Side-chain substitutions in a minibinder against a bacterial transketolase C-terminal domain-containing protein

Target sequence: MLTEGGEPLHAGDYQFKPGCDEIVREGDAGWIVSFGDMLHRCLHVVETLRTEGISVGLVNKPTLNTVDDDVIVQLGTSPFILVVESLNQRTGLGIRYGTWLLERGLTPRYAHMGTTRPGNCGQAEQIPHQGLAPADIEAKVRAMLAL

Starting binder sequence: AWEWYYISVPNEKYLKDVVKYIKKFKKDLTEEQIYEILKTGKSKDPNFKSTKSDGFYQVRFLVEVA

Predicted complex (target, then binder):
């Protein structure tokens, strides 16, 4: 898998194991959790911020109905978590992940981004119209950093 | 109660492991049938959807949960 710029998305030995999340980039300023077609958009933002000396981490979550206990604790003790997805904001991962954090007594700053308008979430042309383009994600991350 | 399960993997080499996981829930399909749905994105079952998006294989399916 290559990024939009032709770089490998997964540079190491990624293995699919249900219930296991993948730390794509480490970071100490906060974390983005994402999956599927939004992952490369989030990676672009993470890499842009890194060129400015801002170290935001990125997690790939391949199974949405499970909790990776080690990963959620690691992220939940950080300054913030932002979930970014192309699923519906009201029913997607972001609703679940926030609940999982609170159930564990973890209280990072928390936000989530997903679709808010009718449309097909699997088409790349729909992503900018949903407010989920890399620039939108970056603006949200910078807002989270300023809190 | 019924719940949508969602899985996303970055390329074709992971599909066999995804099939094994899905098979635990979709017992009416063979592993070969599941693999074809994932690879082609074509499914006759409205409760089992698979798409390819930006190189990712994204699948969702209904599971009866307690």
């Amino acid at each position: 898998m290559l990024t939009e710029g032709g770089e490998p998305l997964h540079a190491g030995d990624y293995q699919f194991k249900p219930g296991c999340d993948e730390i794509v980039r480490e970071g100490d300023a906060g974390w983005i959790v994402s999956f599927g077609d939004m992952l490369h958009r989030c990676l672009h933002v993470v890499e842009t911020l890194r060129t400015e000396g801002i170290s935001v981490g990125l997690v790939n979550k391949p199974t949405l109905n499970t909790v990776d206990d080690d990963v959620i604790v690691q992220l939940g003790t950080s300054p913030f978590i932002l979930v970014v997805e192309s699923l519906n904001q009201r029913t997607g991962l972001g609703i679940r992940y926030g609940t999982w954090l609170l159930e564990r007594g973890l209280t990072p700053r928390y936000a989530h981004m997903g679709t808010t308008r009718p449309g097909n979430c699997g088409q790349a042309e729909q992503i900018p119209h949903q407010g989920l383009a890399p620039a939108d994600i970056e603006a949200k991350v910078r807002a989270m950093l300023a809190l | 109660a019924w719940e949508w399960y969602y899985i996303s993997v970055p390329n074709e080499k992971y599909l066999k492991d995804v099939v094994k996981y899905i098979k635990k829930f979709k017992k009416d399909l063979t592993e070969e049938q599941i693999y074809e749905i994932l690879k082609t994105g074509k499914s006759k079952d409205p409760n089992f959807k698979s798409t390819k998006s930006d190189g990712f294989y994204q699948v969702r399916f209904l599971v009866e949960v307690a």

The target is a bacterial transketolase C-terminal domain-containing protein, or possibly one domain of it, and the site consists largely of loops. The first strand of the 66-residue binder runs along target Pro62 to Asn65, and its first helix lies against target Tyr14, Phe16 and Pro18. The binder's second and third strands, with the loop between them, meet the target between Gly36 and Arg41. All structures and outcomes described here come from computation, and none is an experimental measurement. Each design is compared with the working design, the best one up to that point.

1. Changing binder serine 8 to arginine reduces predicted binding. Ser8, in the first strand, forms a hydrogen bond to the backbone of target Gly36 and pairs its own backbone with target Pro62. The arginine variant cannot be placed reliably on the target, so its contacts are unknown, although a long, charged side chain plausibly lacks room here. Serine stays.

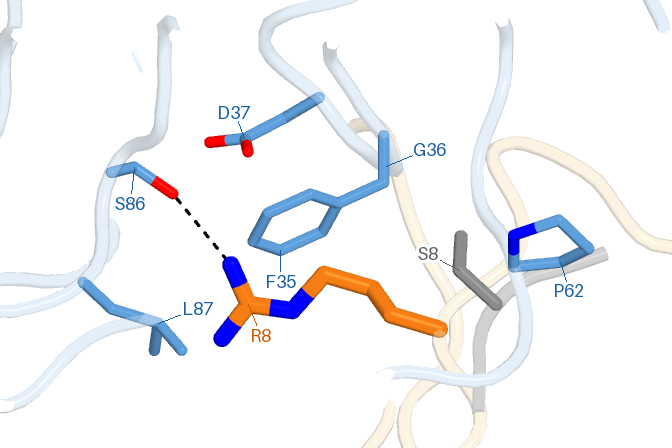
Binder serine 8 (gray) to arginine (orange), with target residues in blue, including Phe35, Gly36 and Pro62. The close-ups each come from a single predicted structure, whose polar contacts are dashed; the text counts only contacts that most of the models share.

2. With binder serine 8 to alanine, predicted binding is essentially unchanged. The backbone pairing with target Pro62 survives, while the bond to target Gly36 disappears and binder Asp54 no longer rests against target Asp37. The serine hydroxyl therefore seems dispensable, but removing it offers no advantage and the working design stays the same.

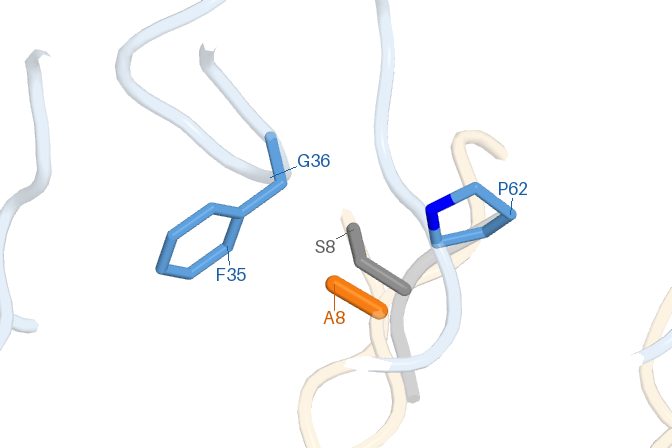
Binder serine 8 to alanine, beside target Phe35, Gly36 and Pro62.

3. The substitution of binder tyrosine 6 to proline is predicted to destabilize the complex. This first-strand tyrosine lies against target Phe35, Leu64 and Leu87, and its backbone bonds to target Leu64 and Asn65. No dependable arrangement emerges for the variant, which is set aside. Proline lacks both the aromatic ring and the backbone amide hydrogen, and either loss could matter.

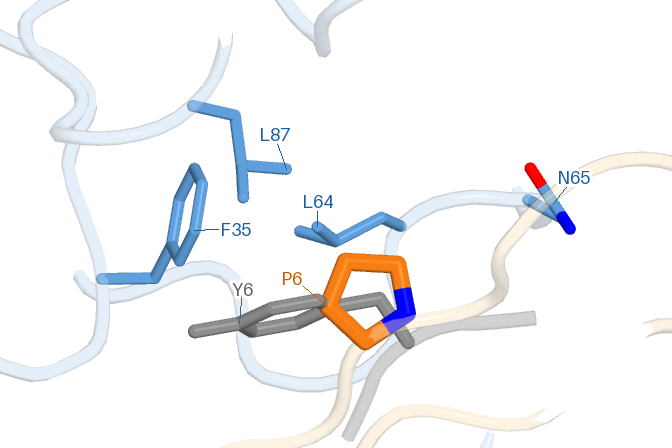
Binder tyrosine 6 to proline, with target Phe35, Leu64, Asn65 and Leu87.

4. Computed binding holds level on changing binder valine 9 to leucine. Both side chains reach from the first strand to the ring of target Phe16. The position appears to accept a somewhat larger hydrocarbon without profiting from it, and valine is retained.

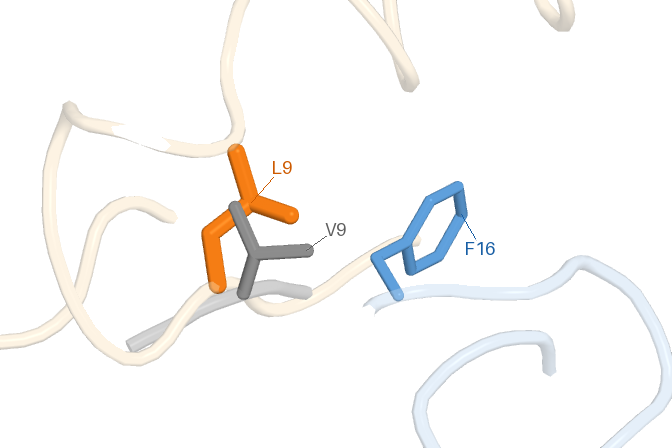
Binder valine 9 to leucine, next to target Phe16.

5. Binder tyrosine 5 to asparagine leaves the modelled interaction about as strong as before. The old and new residues each sit against target Asn65, which suggests that this first-strand contact does not require an aromatic ring. The substitution is not carried forward.

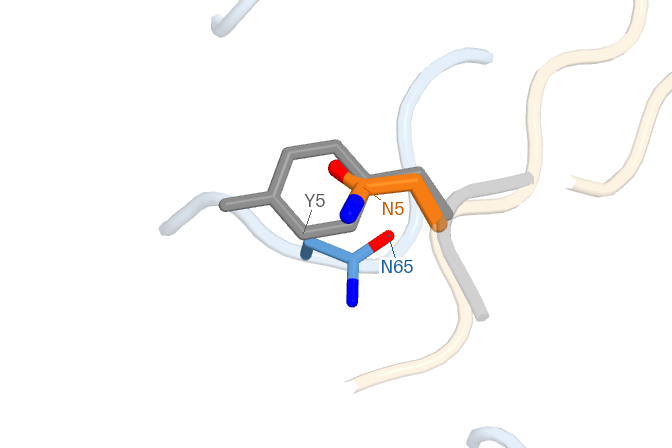
Binder tyrosine 5 to asparagine, next to target Asn65.

6. In the first helix, binder tyrosine 14 to arginine makes no appreciable difference to predicted binding. Arginine preserves the hydrogen bond to the backbone of target Tyr14 and the contact with target Phe16, but gives up the packing against target Tyr14. Elsewhere, binder Asp17 reaches target Phe16 and binder Ser53 loses its bond to target Asp37. These changes may offset one another, and the working design is unaltered.

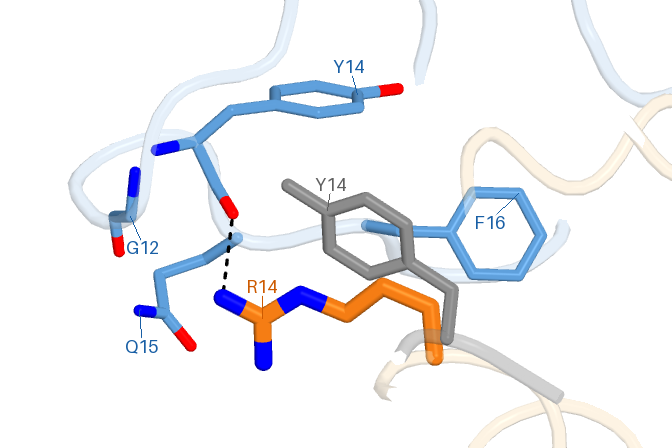
Binder tyrosine 14 to arginine, with target Gly12, Tyr14, Gln15 and Phe16.

7. The design carrying binder tyrosine 14 to asparagine is predicted to bind better. Asparagine still touches target Tyr14 and Phe16, but its hydrogen bond goes to the backbone of Phe16 instead of that of Tyr14. Binder Lys13 now contacts target Gly12 and bonds to its backbone, and binder Tyr21 meets target Phe16. A residue shorter than tyrosine or arginine may let the helix settle more closely. This becomes the working design.

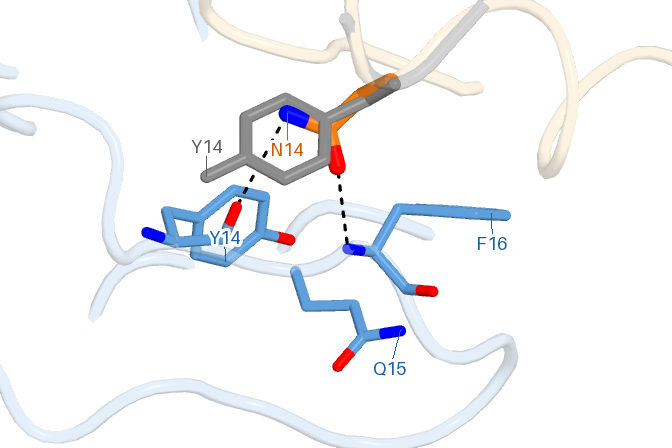
Binder tyrosine 14 to asparagine, with target Tyr14, Gln15 and Phe16.

8. Computed binding goes down with binder isoleucine 7 to glycine. The isoleucine leans on target Phe16, whereas glycine makes no lasting contact and the binder shifts. Binder Tyr21 reaches target Thr63, but binder Tyr6 loses its backbone bonds to target Leu64 and Asn65 and its contact with target Leu87. A branched side chain probably helps hold the first strand in place, which flexible glycine does poorly. Isoleucine is kept.

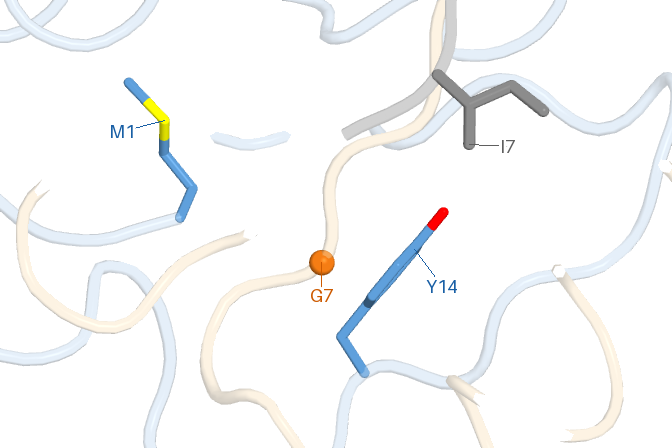
Binder isoleucine 7 to glycine, with the old binder overlaid on the new pose and target Met1 and Tyr14 drawn.

9. Predicted binding is improved by binder asparagine 11 to alanine, in the loop before the first helix. Neither residue makes a persistent contact with the target. Binder Ser8 gains contact with target Phe35, and binder Lys13 moves its packing from target Gly12 to Tyr14. Meanwhile, binder Asn14 loses its packing against target Tyr14 and its bond to target Phe16. These exchanges do not clearly explain the gain, which may arise indirectly through the loop. Ala11 joins Asn14 in the working design.

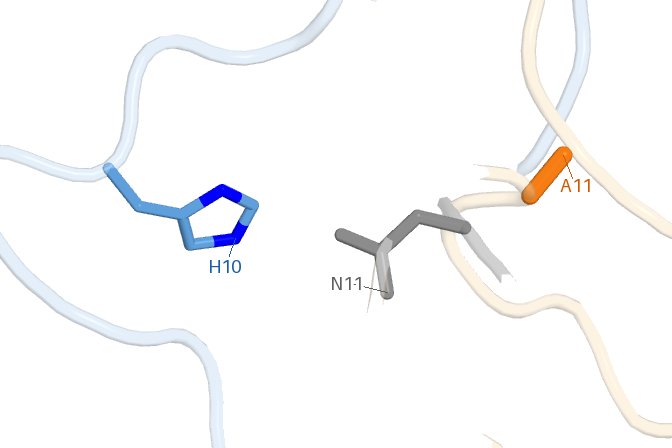
Binder asparagine 11 to alanine, with target His10.

10. The modelled interaction gets weaker on changing binder lysine 13 to asparagine. Lysine extends from the first helix to target Tyr14, while the shorter asparagine has no steady partner, so reach may matter here. Binder Ser53 also loses contact with target Asp37. Binder Asn14 recovers its contacts with target Tyr14 and Phe16, including the hydrogen bond, but evidently does not compensate. Lysine remains.

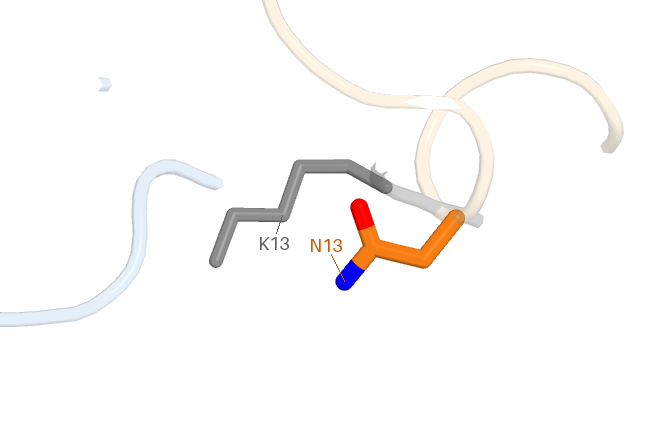
Binder lysine 13 to asparagine, with the old binder overlaid on the new pose and no target residue near enough to draw.

11. Binder glutamine 58 to asparagine, in the third strand, is predicted to stabilize the complex. Glutamine bonds to the backbone of target Asp37, whereas asparagine only grazes target Gly36. Binder Ile7 gains target Thr63, and binder Asn14 regains its packing against target Tyr14 and its bond to target Phe16. Binder Ser8 and Lys13 lose their packing against target Phe35 and Tyr14, respectively, and binder Ser53 loses its bond to target Asp37. The local contacts do not account for the result, though a small resettling of the interface might. Asn58 is carried forward.

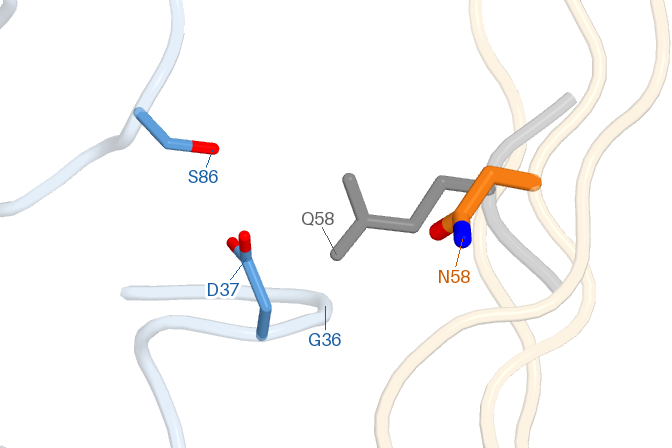
Binder glutamine 58 to asparagine, with target Gly36, Asp37 and Ser86.

12. With binder serine 8 to isoleucine, the design is predicted to bind worse. Isoleucine keeps the backbone pairing with target Pro62 and trades the bond to target Gly36 for hydrophobic contact with target Phe35 and Leu64. Binder Lys13 picks up target His10 and Tyr14, but binder Asn14 lets go of target Tyr14 and Phe16. The added bulk may disturb the fit more than the new packing helps, and the substitution is dropped.

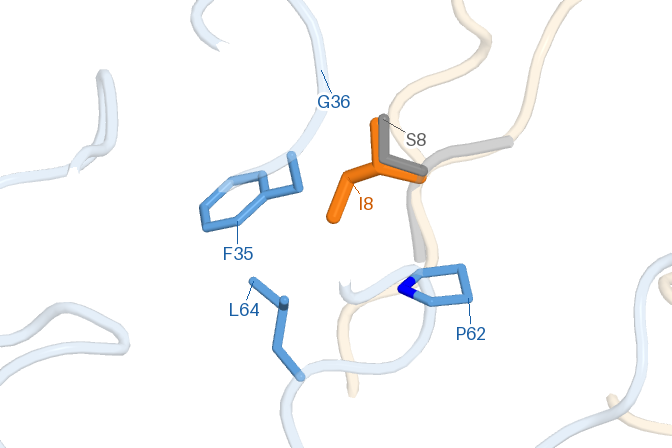
Binder serine 8 to isoleucine, among target Phe35, Gly36, Pro62 and Leu64.

13. Computed binding goes down sharply with binder tyrosine 21 to phenylalanine. Both rings project from the first helix onto target Phe16 and Pro18. Binder Asn14, however, leaves target Phe16 and bonds to the backbone of target Tyr14 instead. Only a hydroxyl is removed, and it has no identified hydrogen bond to the target, so the size of the loss is unexplained. Tyrosine is retained.

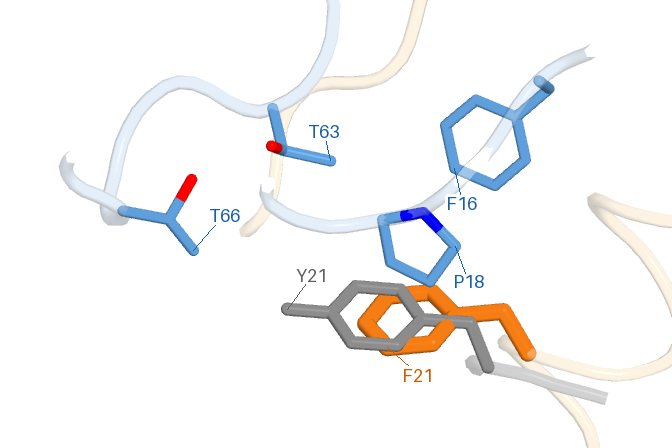
Binder tyrosine 21 to phenylalanine, with target Phe16, Pro18, Thr63 and Thr66.

14. Changing binder isoleucine 7 to alanine weakens the modelled interaction. Alanine still touches target Phe16 but not Thr63. Binder Asp17 and Tyr21 gain contact with those two residues, respectively, and binder Asn14 moves its bond from target Phe16 to Tyr14. Along the strand, binder Glu3 and Tyr6 lose their respective bonds to target Asn65 and Leu64. As with glycine, a smaller residue seems to loosen the strand pairing, so isoleucine stays.

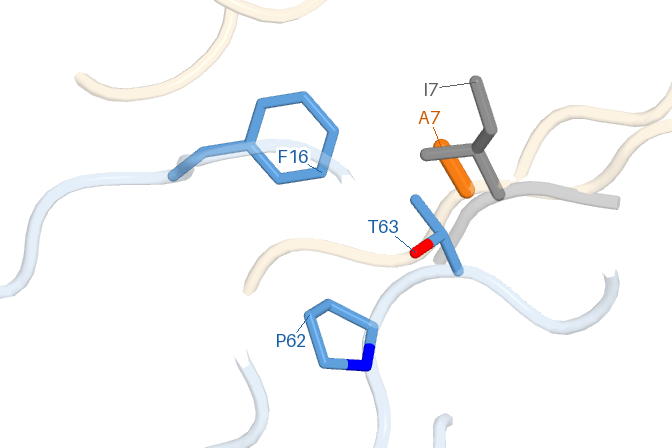
Binder isoleucine 7 to alanine, with target Phe16, Pro62 and Thr63.

15. Binder valine 9 to glutamate is predicted to destabilize the complex severely. Glutamate forms a hydrogen bond to target Tyr14 but abandons target Phe16. Packing is also lost between binder Ile7 and target Thr63, and between binder Asn14 and target Tyr14. Since leucine is tolerated, the likely problem is a charge placed where the aromatic surface favors hydrocarbon. The working design keeps valine.

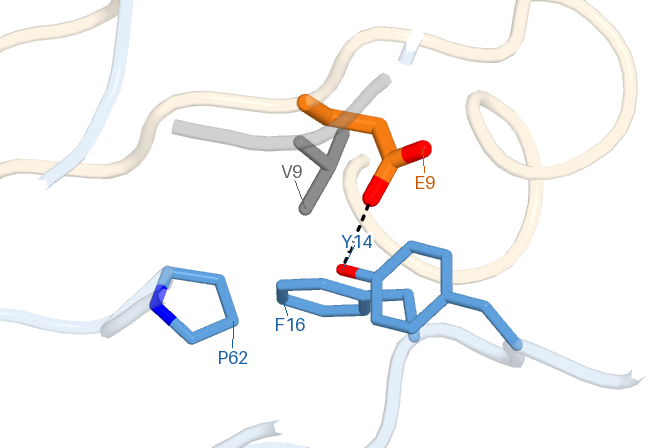
Binder valine 9 to glutamate, with target Tyr14, Phe16 and Pro62.

16. Predicted binding is greatly reduced by binder phenylalanine 56 to leucine. The third-strand ring covers target Gly36 and Leu39, whereas leucine touches target Met1 and Gly36. Binder Pro10 gains target His10 and binder Asn14 bonds to the backbone of target Tyr14, but binder Glu3, Trp4 and Tyr6 all lose their bonds to target Asn65. A flat ring over the glycine may seat the binder in a way that leucine cannot. Phenylalanine is kept.

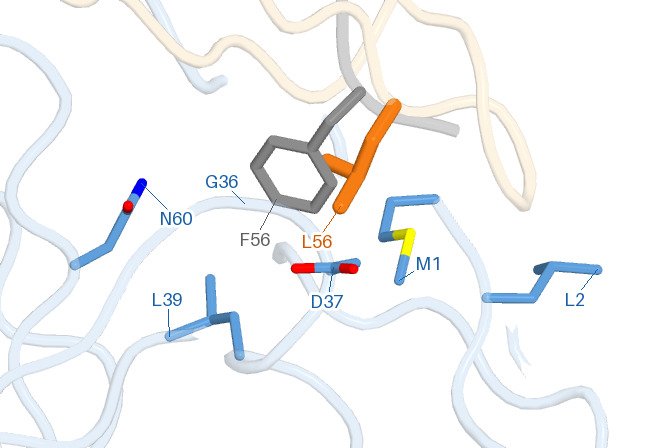
Binder phenylalanine 56 to leucine, with target residues including Met1, Gly36 and Leu39.

17. The modelled interaction gets much weaker with binder serine 8 to aspartate. Aspartate keeps the pairing with target Pro62 and presses against target Phe35 and Gly36, without serine's bond to the latter. Binder Pro10 gains target His10, while binder Asp54 loses its packing against target His40. Burying a carboxylate without a partner is probably costly, given that alanine lacks the same bond and is tolerated. Serine remains.

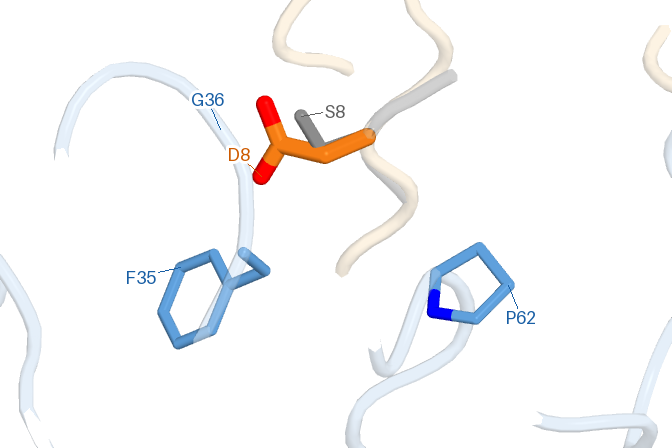
Binder serine 8 to aspartate, beside target Phe35, Gly36 and Pro62.

18. Binder phenylalanine 56 to tyrosine leaves computed binding about where it was. The ring still covers target Gly36 and Leu39, and now also touches target Met1 and His10, with a hydrogen bond to the histidine. Binder Pro10 meets target His10 and binder Ser53 bonds to target Asp37, while binder Ile7 loses target Thr63 and binder Asn14 loses target Phe16. The aromatic ring appears to be the important feature, and the substitution is not adopted.

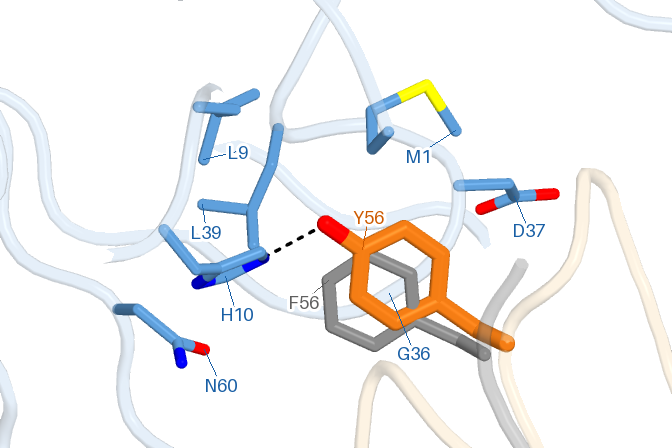
Binder phenylalanine 56 to tyrosine, with target residues including Met1, His10, Gly36 and Leu39.

The best design overall is design 11, which combines binder tyrosine 14 to asparagine, asparagine 11 to alanine and glutamine 58 to asparagine. It is predicted to bind far better than the starting design, and its interface is modelled with confidence.

Final binder sequence: AWEWYYISVPAEKNLKDVVKYIKKFKKDLTEEQIYEILKTGKSKDPNFKSTKSDGFYNVRFLVEVA

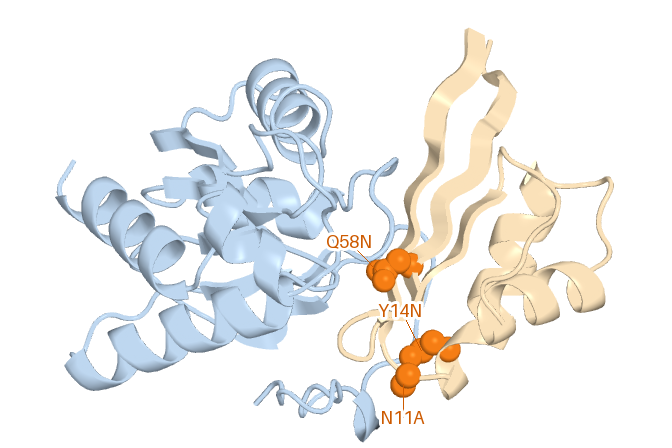
The whole final complex, with the target pale blue, the binder pale orange and the side chains that differ from the start as orange spheres.

Against this target, the predictions favor a binder whose first strand bonds through its backbone to target Pro62, Leu64 and Asn65. Along that strand they favor tyrosine over proline at position 6, isoleucine over smaller residues at 7, a small uncharged residue such as serine or alanine at 8, and valine or leucine at 9, facing target Phe16. Binder position 5 accepts either tyrosine or asparagine.

Beyond the strand, the predictions favor an aromatic ring at binder position 56, over target Gly36 and Leu39, and tyrosine at binder position 21, against target Phe16 and Pro18. They also prefer binder Lys13 and Asn14 in the helix, together with Ala11 and Asn58, whose benefits appear indirect. Salt bridges from binder Glu3 to target Arg96 and from binder Asp54 to target Arg41 appear in both the starting and final models, although no substitution tests them.

The changes most worth avoiding, by predicted binding, are a negative charge at binder position 8 or 9, leucine at 56 and phenylalanine at 21. The predictions also disfavor bulk at binder position 8, proline at 6, and shortening the side chain at 7 or 13.